# Shaping an antibody interface against a DUF3887 protein

The target is a DUF3887 domain-containing protein from an unclassified Geomicrobium, and the sequence used may be a single domain of it. Its binding site combines helices, strands and adjoining loops.

Target sequence: MKHWVLIGIVTSLLLTGCQEQGSVNLSEAERFIDRMQSGEFKEAAEQISVDLKAHISPELIEDAWVTANERYGNVLQYDYVNTKFEDGFETIYFHGTVTDMQRLVSVSFNEQDDVIGFHFTHEE

Starting antibody Fv: VH: EVQLVESGGGLVQPGRSLTLSCGASGFTFILSDMHWVRQAPGKGLEWVSGISGVLGTKGYADSVKGRFIISRDNAKNSLYLHMRSLTAEDTALYYCAKEPGDLWITSFELEYWGQGTLVTVSS VL: QSVLTQPPSVSAAPGQKVAISCSGSTSNIGIHEVSWYQQFPGTAPKLLLYDNSKRPSGIPDRFSGSKSGTSATLGITGLQTGDEAVYFCSTAEIGEYKALFGGGTKLTVL

A model of the two together, with the target as the first chain:
């Protein structure tokens, strides 16, 4: 079952003529980013798919986060942009605020609603 | 220390196929975006193909789309470029390159490069 | 014929400064950050600048970069004969897993 706590939101979108796609994992994506920002890397790692946990430790997630912040500046806040569905994956995009520019941050989910990707790119 | 070692180049006839390999070490390979960049003799750099870490999302330059296939073997820490229907325009030194970091950063900033392997397509 | 346009060559005397331009479009430089690479004859390219203007460790501050609109500029001050190389700009294309390189600019220090 891929719908959760936001059933009311999906119903509302349907009533408005179904022009917009709802996000299945928006709250989980926000939680993943919040955990990264708060240093809760063990908790962030629990959101990652079972297949990937064998390769991705909480320490590796922390090192990646620290490296990204050192290289591109600290991500202080983020705002939802949109959601894309491709080939059975859901990718949720955010604008992350870094110094004087925004960055595109995305979290990707498989069909089991597990985190399988996190991307950190540039956008003006 | 990150190391990237390309191999598999050589002389091939037009219309034939060739597979390039890149052996990688010094980082967590499955998490890293990997790229092939080529340089024809006396010419500039051309991004050829890339493959993301984890998801394995693939991209190709228009000049090779439909003819080249990028792949990776995460158990062997190896990146491959399967080249088919080769022409003289594919003659180049082919570099393996890695983006910085070991986790899900897609920046197209190629910080680590191998030495290259030469492919010559000639009759 | 590169999607990103650079002058084929520039030159200046030692101690002088140069600027190398890179012109793209709204679908690449206009929305993505620019990297610069330095390549000496017979060697692999080396990342010189990233994120428009940031220098990796070991790159001196006489190398600078900027981006405005759909164009980027690499600046080099205090030119040395050892700066003689080919310089490439690079960025991404919107909506695709795809990178682009400029055609390269040969810097001659005379």
């Amino acid at each position: 079952m891929k719908h959760w706590v936001l059933i009311g939101i999906v119903t509302s979108l349907l009533l408005t003529g179904c022009q917009e796609q709802g996000s299945v994992n928006l709250s989980e994506a926000e939680r993943f980013i919040d955990r990264m920002q708060s240093g809760e890397f063990k908790e962030a790692a629990e959101q990652i798919s079972v297949d990937l946990k064998a390769h991705i430790s909480p320490e590796l997630i922390e090192d990646a986060w620290v490296t990204a912040n050192e290289r591109y500046g600290n991500v202080l806040q983020y705002d939802y942009v949109n959601t894309k569905f491709e080939d059975g994956f859901e990718t949720i995009y955010f604008h992350g605020t870094v110094t004087d520019m925004q960055r595109l941050v995305s979290v990707s989910f498989n069909e089991q609603d597990d985190v399988i990707g996190f991307h950190f790119t540039h956008e003006e | 220390e990150v190391q990237l070692v390309e191999s598999g180049g050589g002389l091939v006839q037009p219309g034939r196929s060739l597979t390039l390999s890149c052996g990688a070490s010094g980082f967590t390979f499955i998490l890293s975006d990997m790229h092939w960049v080529r340089q024809a003799p006396g010419k500039g750099l051309e991004w050829v193909s890339g493959i993301s870490g984890v998801l394995g999302t693939k991209g190709y330059a228009d000049s090779v789309k439909g003819r080249f296939i990028i792949s990776r073997d995460n158990a062997k820490n190896s990146l491959y470029l399967h080249m088919r229907s080769l022409t003289a325009e594919d003659t180049a030194l082919y570099y393996c390159a890695k983006e910085p970091g070991d986790l899900w950063i897609t920046s197209f900033e190629l910080e680590y490069w191998g030495q290259g392997t030469l492919v010559t397509v000639s009759s | 014929q590169s999607v990103l346009t650079q002058p084929p060559s520039v030159s200046a005397a030692p101690g002088q400064k140069v600027a190398i331009s890179c012109s793209g479009s709204t679908s690449n430089i206009g929305i993505h950050e620019v990297s610069w690479y330095q390549q000496f004859p017979g060697t692999a390219p080396k990342l010189l600048l990233y994120d428009n203007s940031k220098r990796p460790s070991g790159i001196p501050d006489r190398f600078s970069g900027s981006k405005s609109g759909t164009s980027a500029t690499l600046g080099i001050t205090g030119l040395q004969t050892g700066d003689e190389a080919v310089y490439f700009c690079s960025t991404a294309e919107i909506g695709e897993y795809k990178a682009l390189f400029g055609g390269g600019t040969k810097l001659t220090v005379l």

Every structure here, and every effect on binding, comes from computation rather than experiment. The prefixes H: and L: mark the antibody's heavy and light chains, target residues have no prefix, and numbering is sequential along each chain.

In the starting model, CDR-H1 lies against H55, I56 and L60, while CDR-H2 meets L52, F89 and I116. CDR-H3 reaches both the strand around F118 and the helical stretch from A64 to Y72. The light chain contacts R71, Y72, R103, H122 and E124. Each candidate is built from, and compared with, the parent sequence, meaning the best design so far.

## CDR-H1 and the helical face

What does H:L31W/L:Y50M do to the starting design?

Prediction: Predicted binding is reduced, and the parent sequence stays. Originally H:L31 rests on I56 and L60, and the framework residue L:Y50 on R71 and Y72. The candidate cannot be placed reliably on the target, so contacts do not explain the loss.

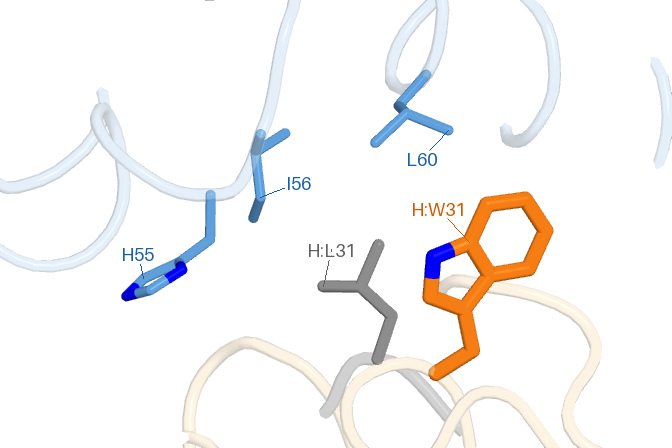
H:L31W near H55, I56 and L60, with the old side chain gray, the new one orange and target residues blue. The close-ups each come from a single predicted structure, whose polar contacts are dashed; the description keeps to bonds found in a majority of the models.

How does H:L103G/L:I31K fare?

Prediction: The pair is predicted to be neutral and is not kept. Glycine gives up the leucine's contact with A64, while lysine in CDR-L1 only grazes H122 and E124. The antibody shifts, separating H:L55 from F89 and H:E109 from Y72 at no evident net cost.

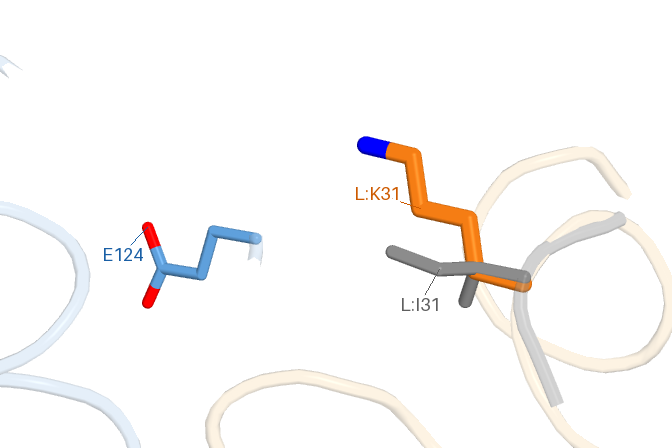
L:I31K near E124, with the old binder overlaid on the new pose.

Does replacing a hydroxyl with a methyl, H:T28V, matter in CDR-H1?

Prediction: Predicted binding is unchanged, so threonine stays. It sits against L60, whereas valine only brushes H55 and L60. H:L31 also loses L60, but H:W104 gains a hydrogen bond to the I116 backbone, which may compensate.

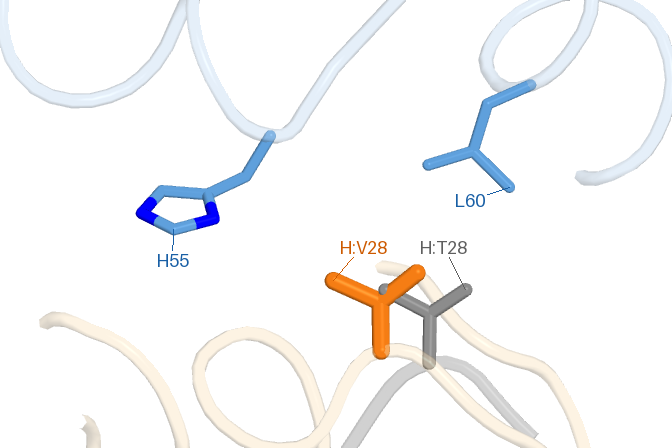
H:T28V beside H55 and L60.

What happens when L:Y50E puts an acid in the framework?

Prediction: Predicted affinity holds level, and the mutation is dropped. Tyrosine lies against R71 and Y72, but glutamate finds no lasting partner. As the pose adjusts, some CDR-H3 contacts disappear while H:W104 reaches I61 and H:I105 reaches T67, perhaps an even trade.

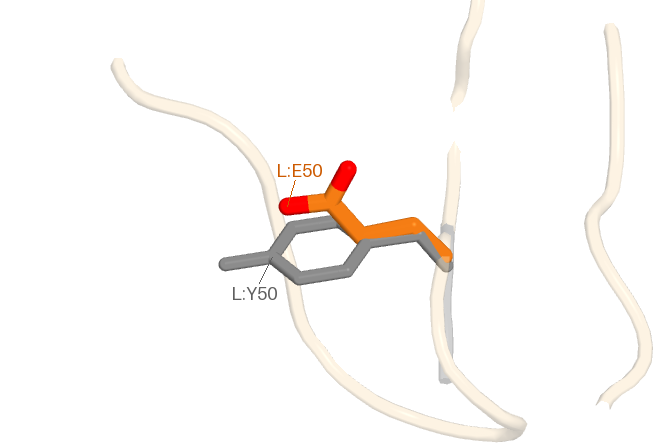
L:Y50E with the old binder overlaid on the new pose and no target residue close enough to draw.

## CDR-H3 between helix and strand

What follows from introducing two leucines, H:W104L/L:D51L?

Prediction: The combination is predicted to be neutral and is set aside. Tryptophan contacts I48, I56, G117 and F118, whereas leucine meets A64, W65, A68 and F118, and its backbone hydrogen bond moves from H119 to F120. In CDR-L2, L:L51 trades a salt bridge with R103 and a hydrogen bond to H122 for packing against R71. Quite different arrangements can evidently fare alike.

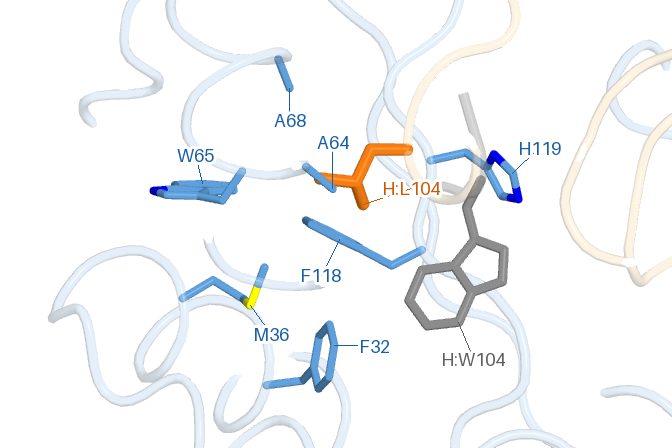
H:W104L among M36, A64, W65, A68 and F118.

What if H:S107A removes a hydroxyl from CDR-H3?

Prediction: Predicted binding is unchanged, and serine remains. Serine skims Y72, and alanine skims Y72 and H122 in a shifted pose, suggesting that the hydroxyl contributes little.

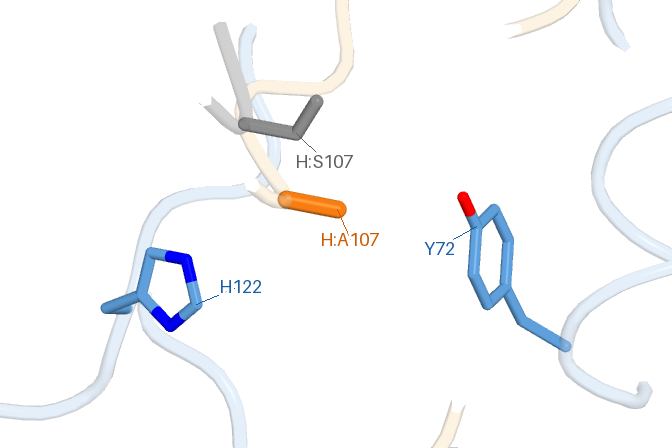
H:S107A near Y72 and H122.

How does the interface respond to H:L31V/H:T106L?

Prediction: Predicted affinity stays about the same, so neither mutation is retained. The shorter H:V31 keeps I56 but loses L60, which H:D102 picks up as the antibody moves. H:L106, like threonine, makes only glancing contact around H119 and F120.

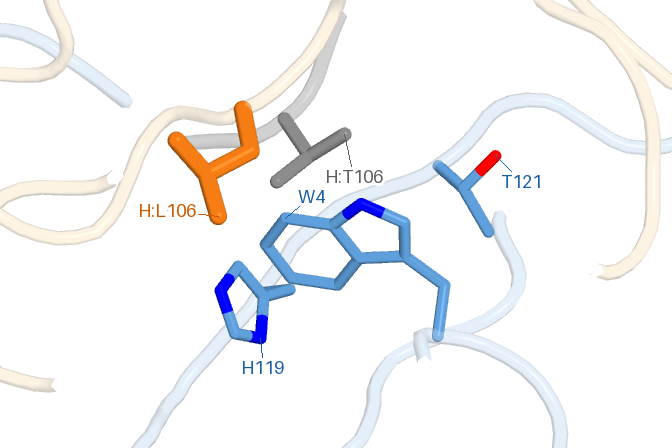
H:T106L near W4, H119 and T121.

What is the effect of a polar side chain introduced by H:I105N?

Prediction: The mutation is predicted to be neutral, and isoleucine stays. In an altered pose, asparagine keeps Y72, loses A68 and hydrogen-bonds to the F120 backbone. That bond plausibly offsets the lost nonpolar packing.

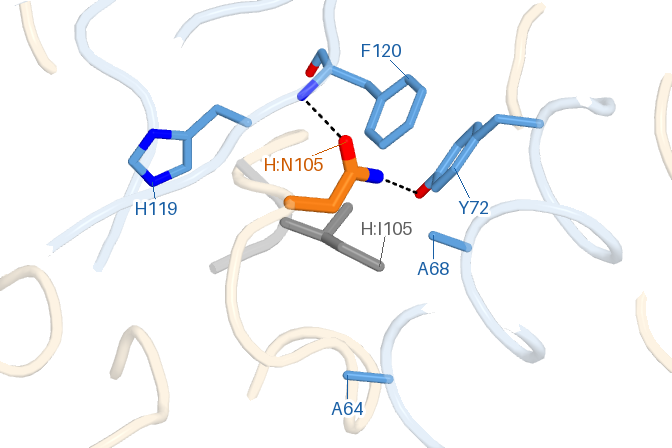
H:I105N beside A68, Y72 and F120.

What comes of exchanging a loop proline through H:P100L?

Prediction: Predicted binding is improved, and this candidate becomes the parent sequence. Leucine touches R71 less than proline does, so its own contact does not explain the gain. The antibody resettles, bringing H:T28 onto H55, H:L103 onto L60 and L:D51 onto R71, while H:L31 leaves L60 and H:E109 leaves Y72. Removing proline's backbone constraint may let the loop seat differently.

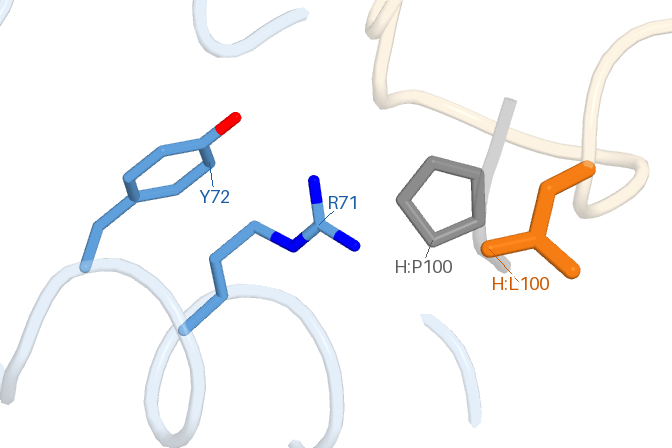
H:P100L near R71 and Y72.

On this background, what does H:W104F/L:I94T do?

Prediction: Predicted affinity increases, and both mutations are carried forward. In the parent's pose, tryptophan contacts F32, M36, I61, A64 and F118. Phenylalanine fits the same hydrophobic pocket, exchanging F32 for W65, although the backbone hydrogen bond with F120 is not seen here. In CDR-L3, threonine settles against E124, where isoleucine only grazes E123. Either change could account for the gain.

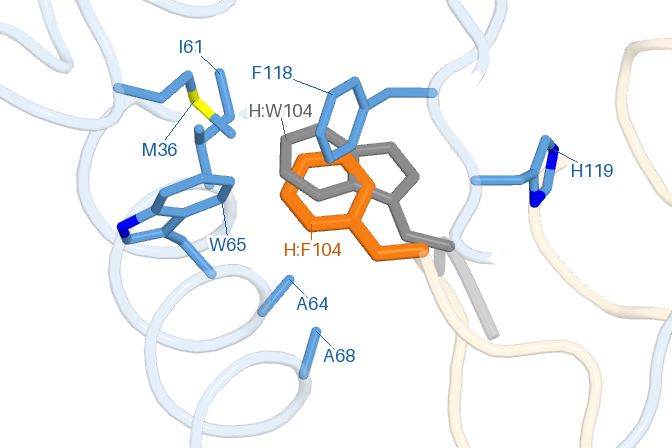
H:W104F among M36, I61, A64, W65 and F118.

## The strands and flanking loops

What happens with glycine and proline in H:L55G/H:T106P?

Prediction: Predicted binding is greatly reduced, and the pair is discarded. Glycine removes the CDR-H2 leucine's packing against F89, S108 and I116. Proline meets F120, and the shifted pose brings H:I30 to L52 and H:K58 into a salt bridge with D87, but these do not compensate. Uncovering the strand surface is a plausible cause, as is constraining CDR-H3.

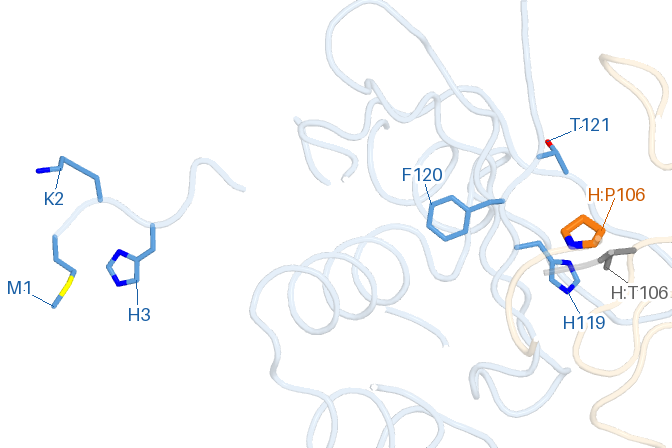
H:T106P near H119, F120, T121 and the target's N-terminal residues.

How does H:I30N/L:G95R compare with the parent sequence?

Prediction: The pair is predicted to be strongly deleterious and is left behind. Asparagine loosens the contact that isoleucine makes with H55. Arginine finds no stable partner, although the glycine it replaces lies near the acidic E124. The pose moves and H:I105 loses R71. Lost packing or added bulk in CDR-L3 could be responsible.

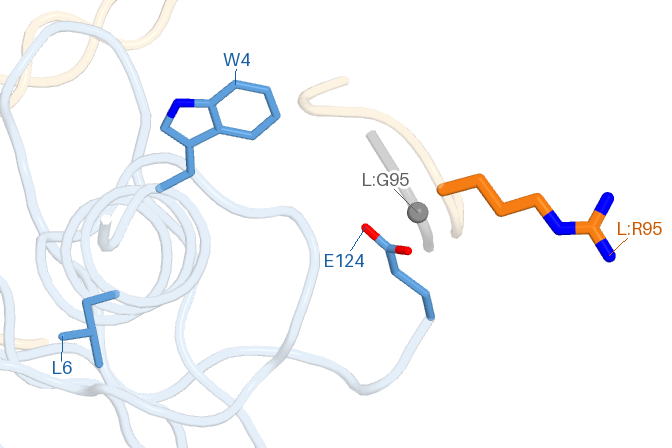
L:G95R near W4, L6 and E124.

What does an amide do in H:T106N?

Prediction: Predicted binding is unchanged, so threonine is retained. Threonine hardly reaches H119, while asparagine, in a shifted pose, contacts K2 and H3 and forms a backbone hydrogen bond to the latter. Touching the target's N-terminus appears to add little.

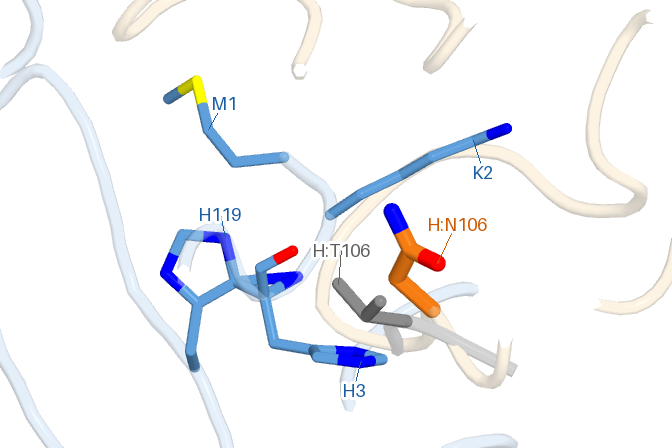
H:T106N beside M1, K2, H3 and H119.

And the same exchange in CDR-H1, H:T28N?

Prediction: It is predicted to be neutral and is not adopted. Asparagine preserves the packing against H55 and adds hydrogen bonds to that residue, including its backbone. Such bonds may merely replace those otherwise made with water.

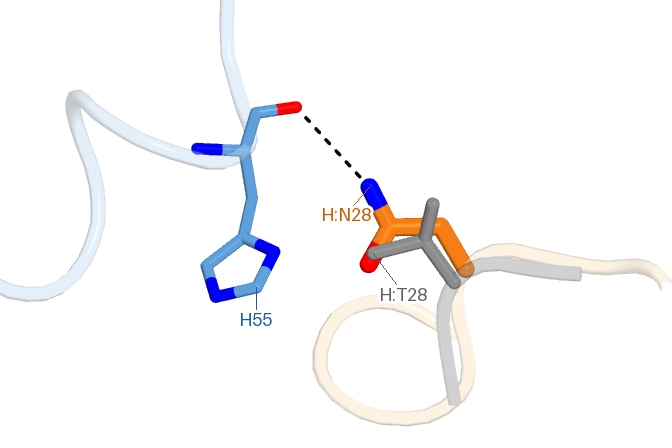
H:T28N beside H55.

## Along the helices

What results from reshaping two aliphatic side chains with H:L31I/H:I105V?

Prediction: Predicted affinity decreases, and the parent sequence stands. H:I31 keeps I56 but loses H55, and H:V105 keeps A68 and Y72 but no longer reaches T67 or R71. Although H:I30 gains L52, thinner packing at either mutated position may explain the decline.

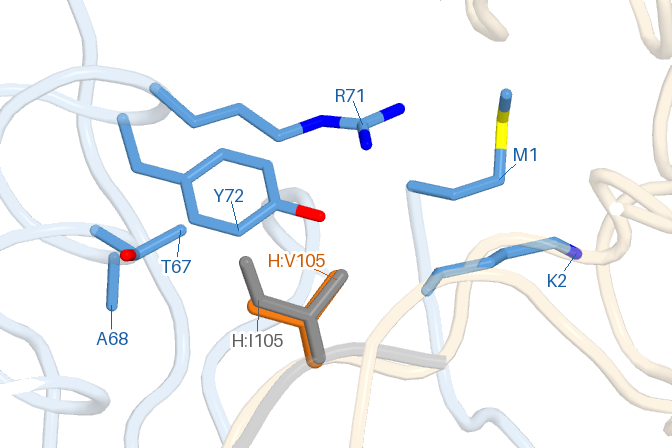
H:I105V near T67, A68, R71 and Y72.

What happens when H:G101Y adds an aromatic ring to CDR-H3?

Prediction: Predicted binding is greatly improved, and the mutation joins the parent sequence. Glycine makes no persistent contact, whereas tyrosine lies against T67 and R71 and hydrogen-bonds to R71. Tyrosine offers both a broad ring and a polar group, which likely suits this partly polar helix surface, and other contacts are preserved.

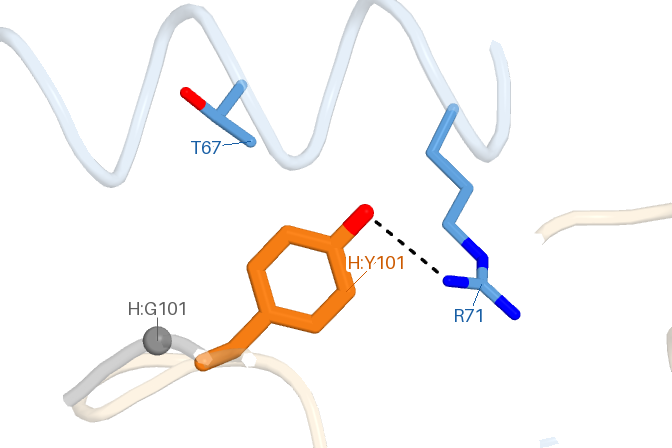
H:G101Y beside T67 and R71.

What about H:L103F/L:T94I, which adds a ring and restores the original light-chain residue?

Prediction: The pair is predicted to be deleterious and is not kept. Leucine spans I56, L60 and A64, but phenylalanine retains only I56. L:I94 gives up E124 and just brushes E123. A new hydrogen bond from L:H32 to H122 does not make up the difference, and either mutation may bear the cost.

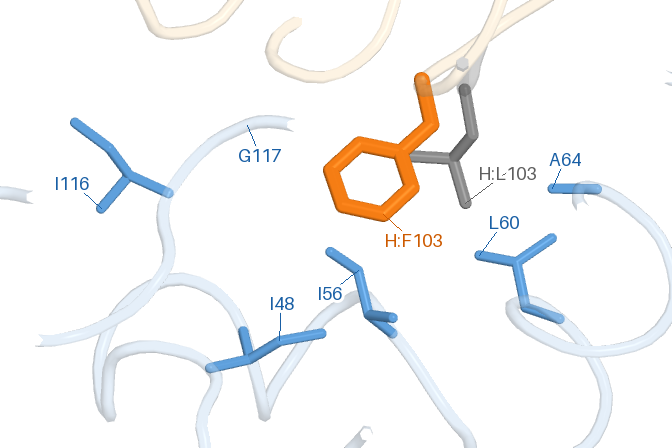
H:L103F among I48, I56, L60 and A64.

## The interface as a whole

The best design overall carries H:P100L/H:G101Y/H:W104F/L:I94T. Its predicted binding is greatly improved over the start, and its interface is modelled with confidence.

Final sequence: VH: EVQLVESGGGLVQPGRSLTLSCGASGFTFILSDMHWVRQAPGKGLEWVSGISGVLGTKGYADSVKGRFIISRDNAKNSLYLHMRSLTAEDTALYYCAKELYDLFITSFELEYWGQGTLVTVSS VL: QSVLTQPPSVSAAPGQKVAISCSGSTSNIGIHEVSWYQQFPGTAPKLLLYDNSKRPSGIPDRFSGSKSGTSATLGITGLQTGDEAVYFCSTAETGEYKALFGGGTKLTVL

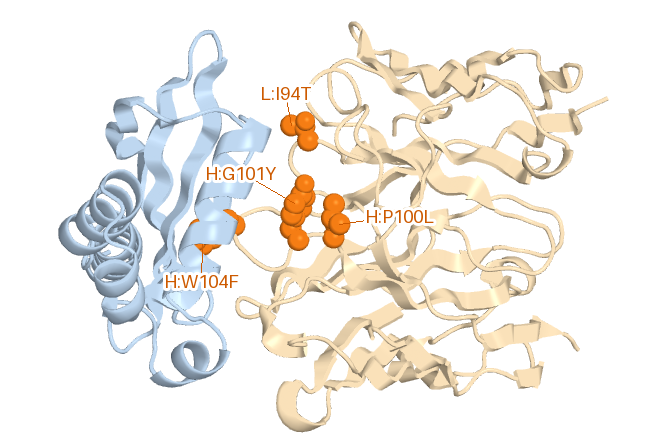
The final complex, with the target pale blue, the binder pale orange and side chains that differ from the start as orange spheres.

The predictions favor a hydrophobic CDR-H3 core. H:F104 occupies the pocket formed by M36, I61, A64, W65 and F118, and in the final model its backbone hydrogen-bonds with that of F120. Aliphatic side chains flank it, with H:L103 against I56, L60 and A64, and H:I105 against T67, A68 and Y72. The clearest single gain comes from tyrosine at H:101, facing T67 and R71, and leucine is preferred to proline at H:100.

Around this core, the favored design places the acids H:E109, L:E33 and L:D51 in salt bridges with R71, and the small polar L:T94 against E124. Nonpolar H:I30, H:L31, H:V54 and H:L55 cover the surface from H55 and I56 across L52 to F89 and I116.

The predictions argue against stripping or reshaping the aliphatic contacts at H:30, H:31, H:55, H:103 and H:105, and against proline at H:106 or arginine at L:95. These warnings all come from paired mutations, and some changes at H:31, H:103 and H:105 are tolerated in the starting background. Extra hydrogen bonds at H:28 or H:106 bring no predicted benefit, so the modelled preference is for a well-filled pocket and broad coverage of the neighboring helix.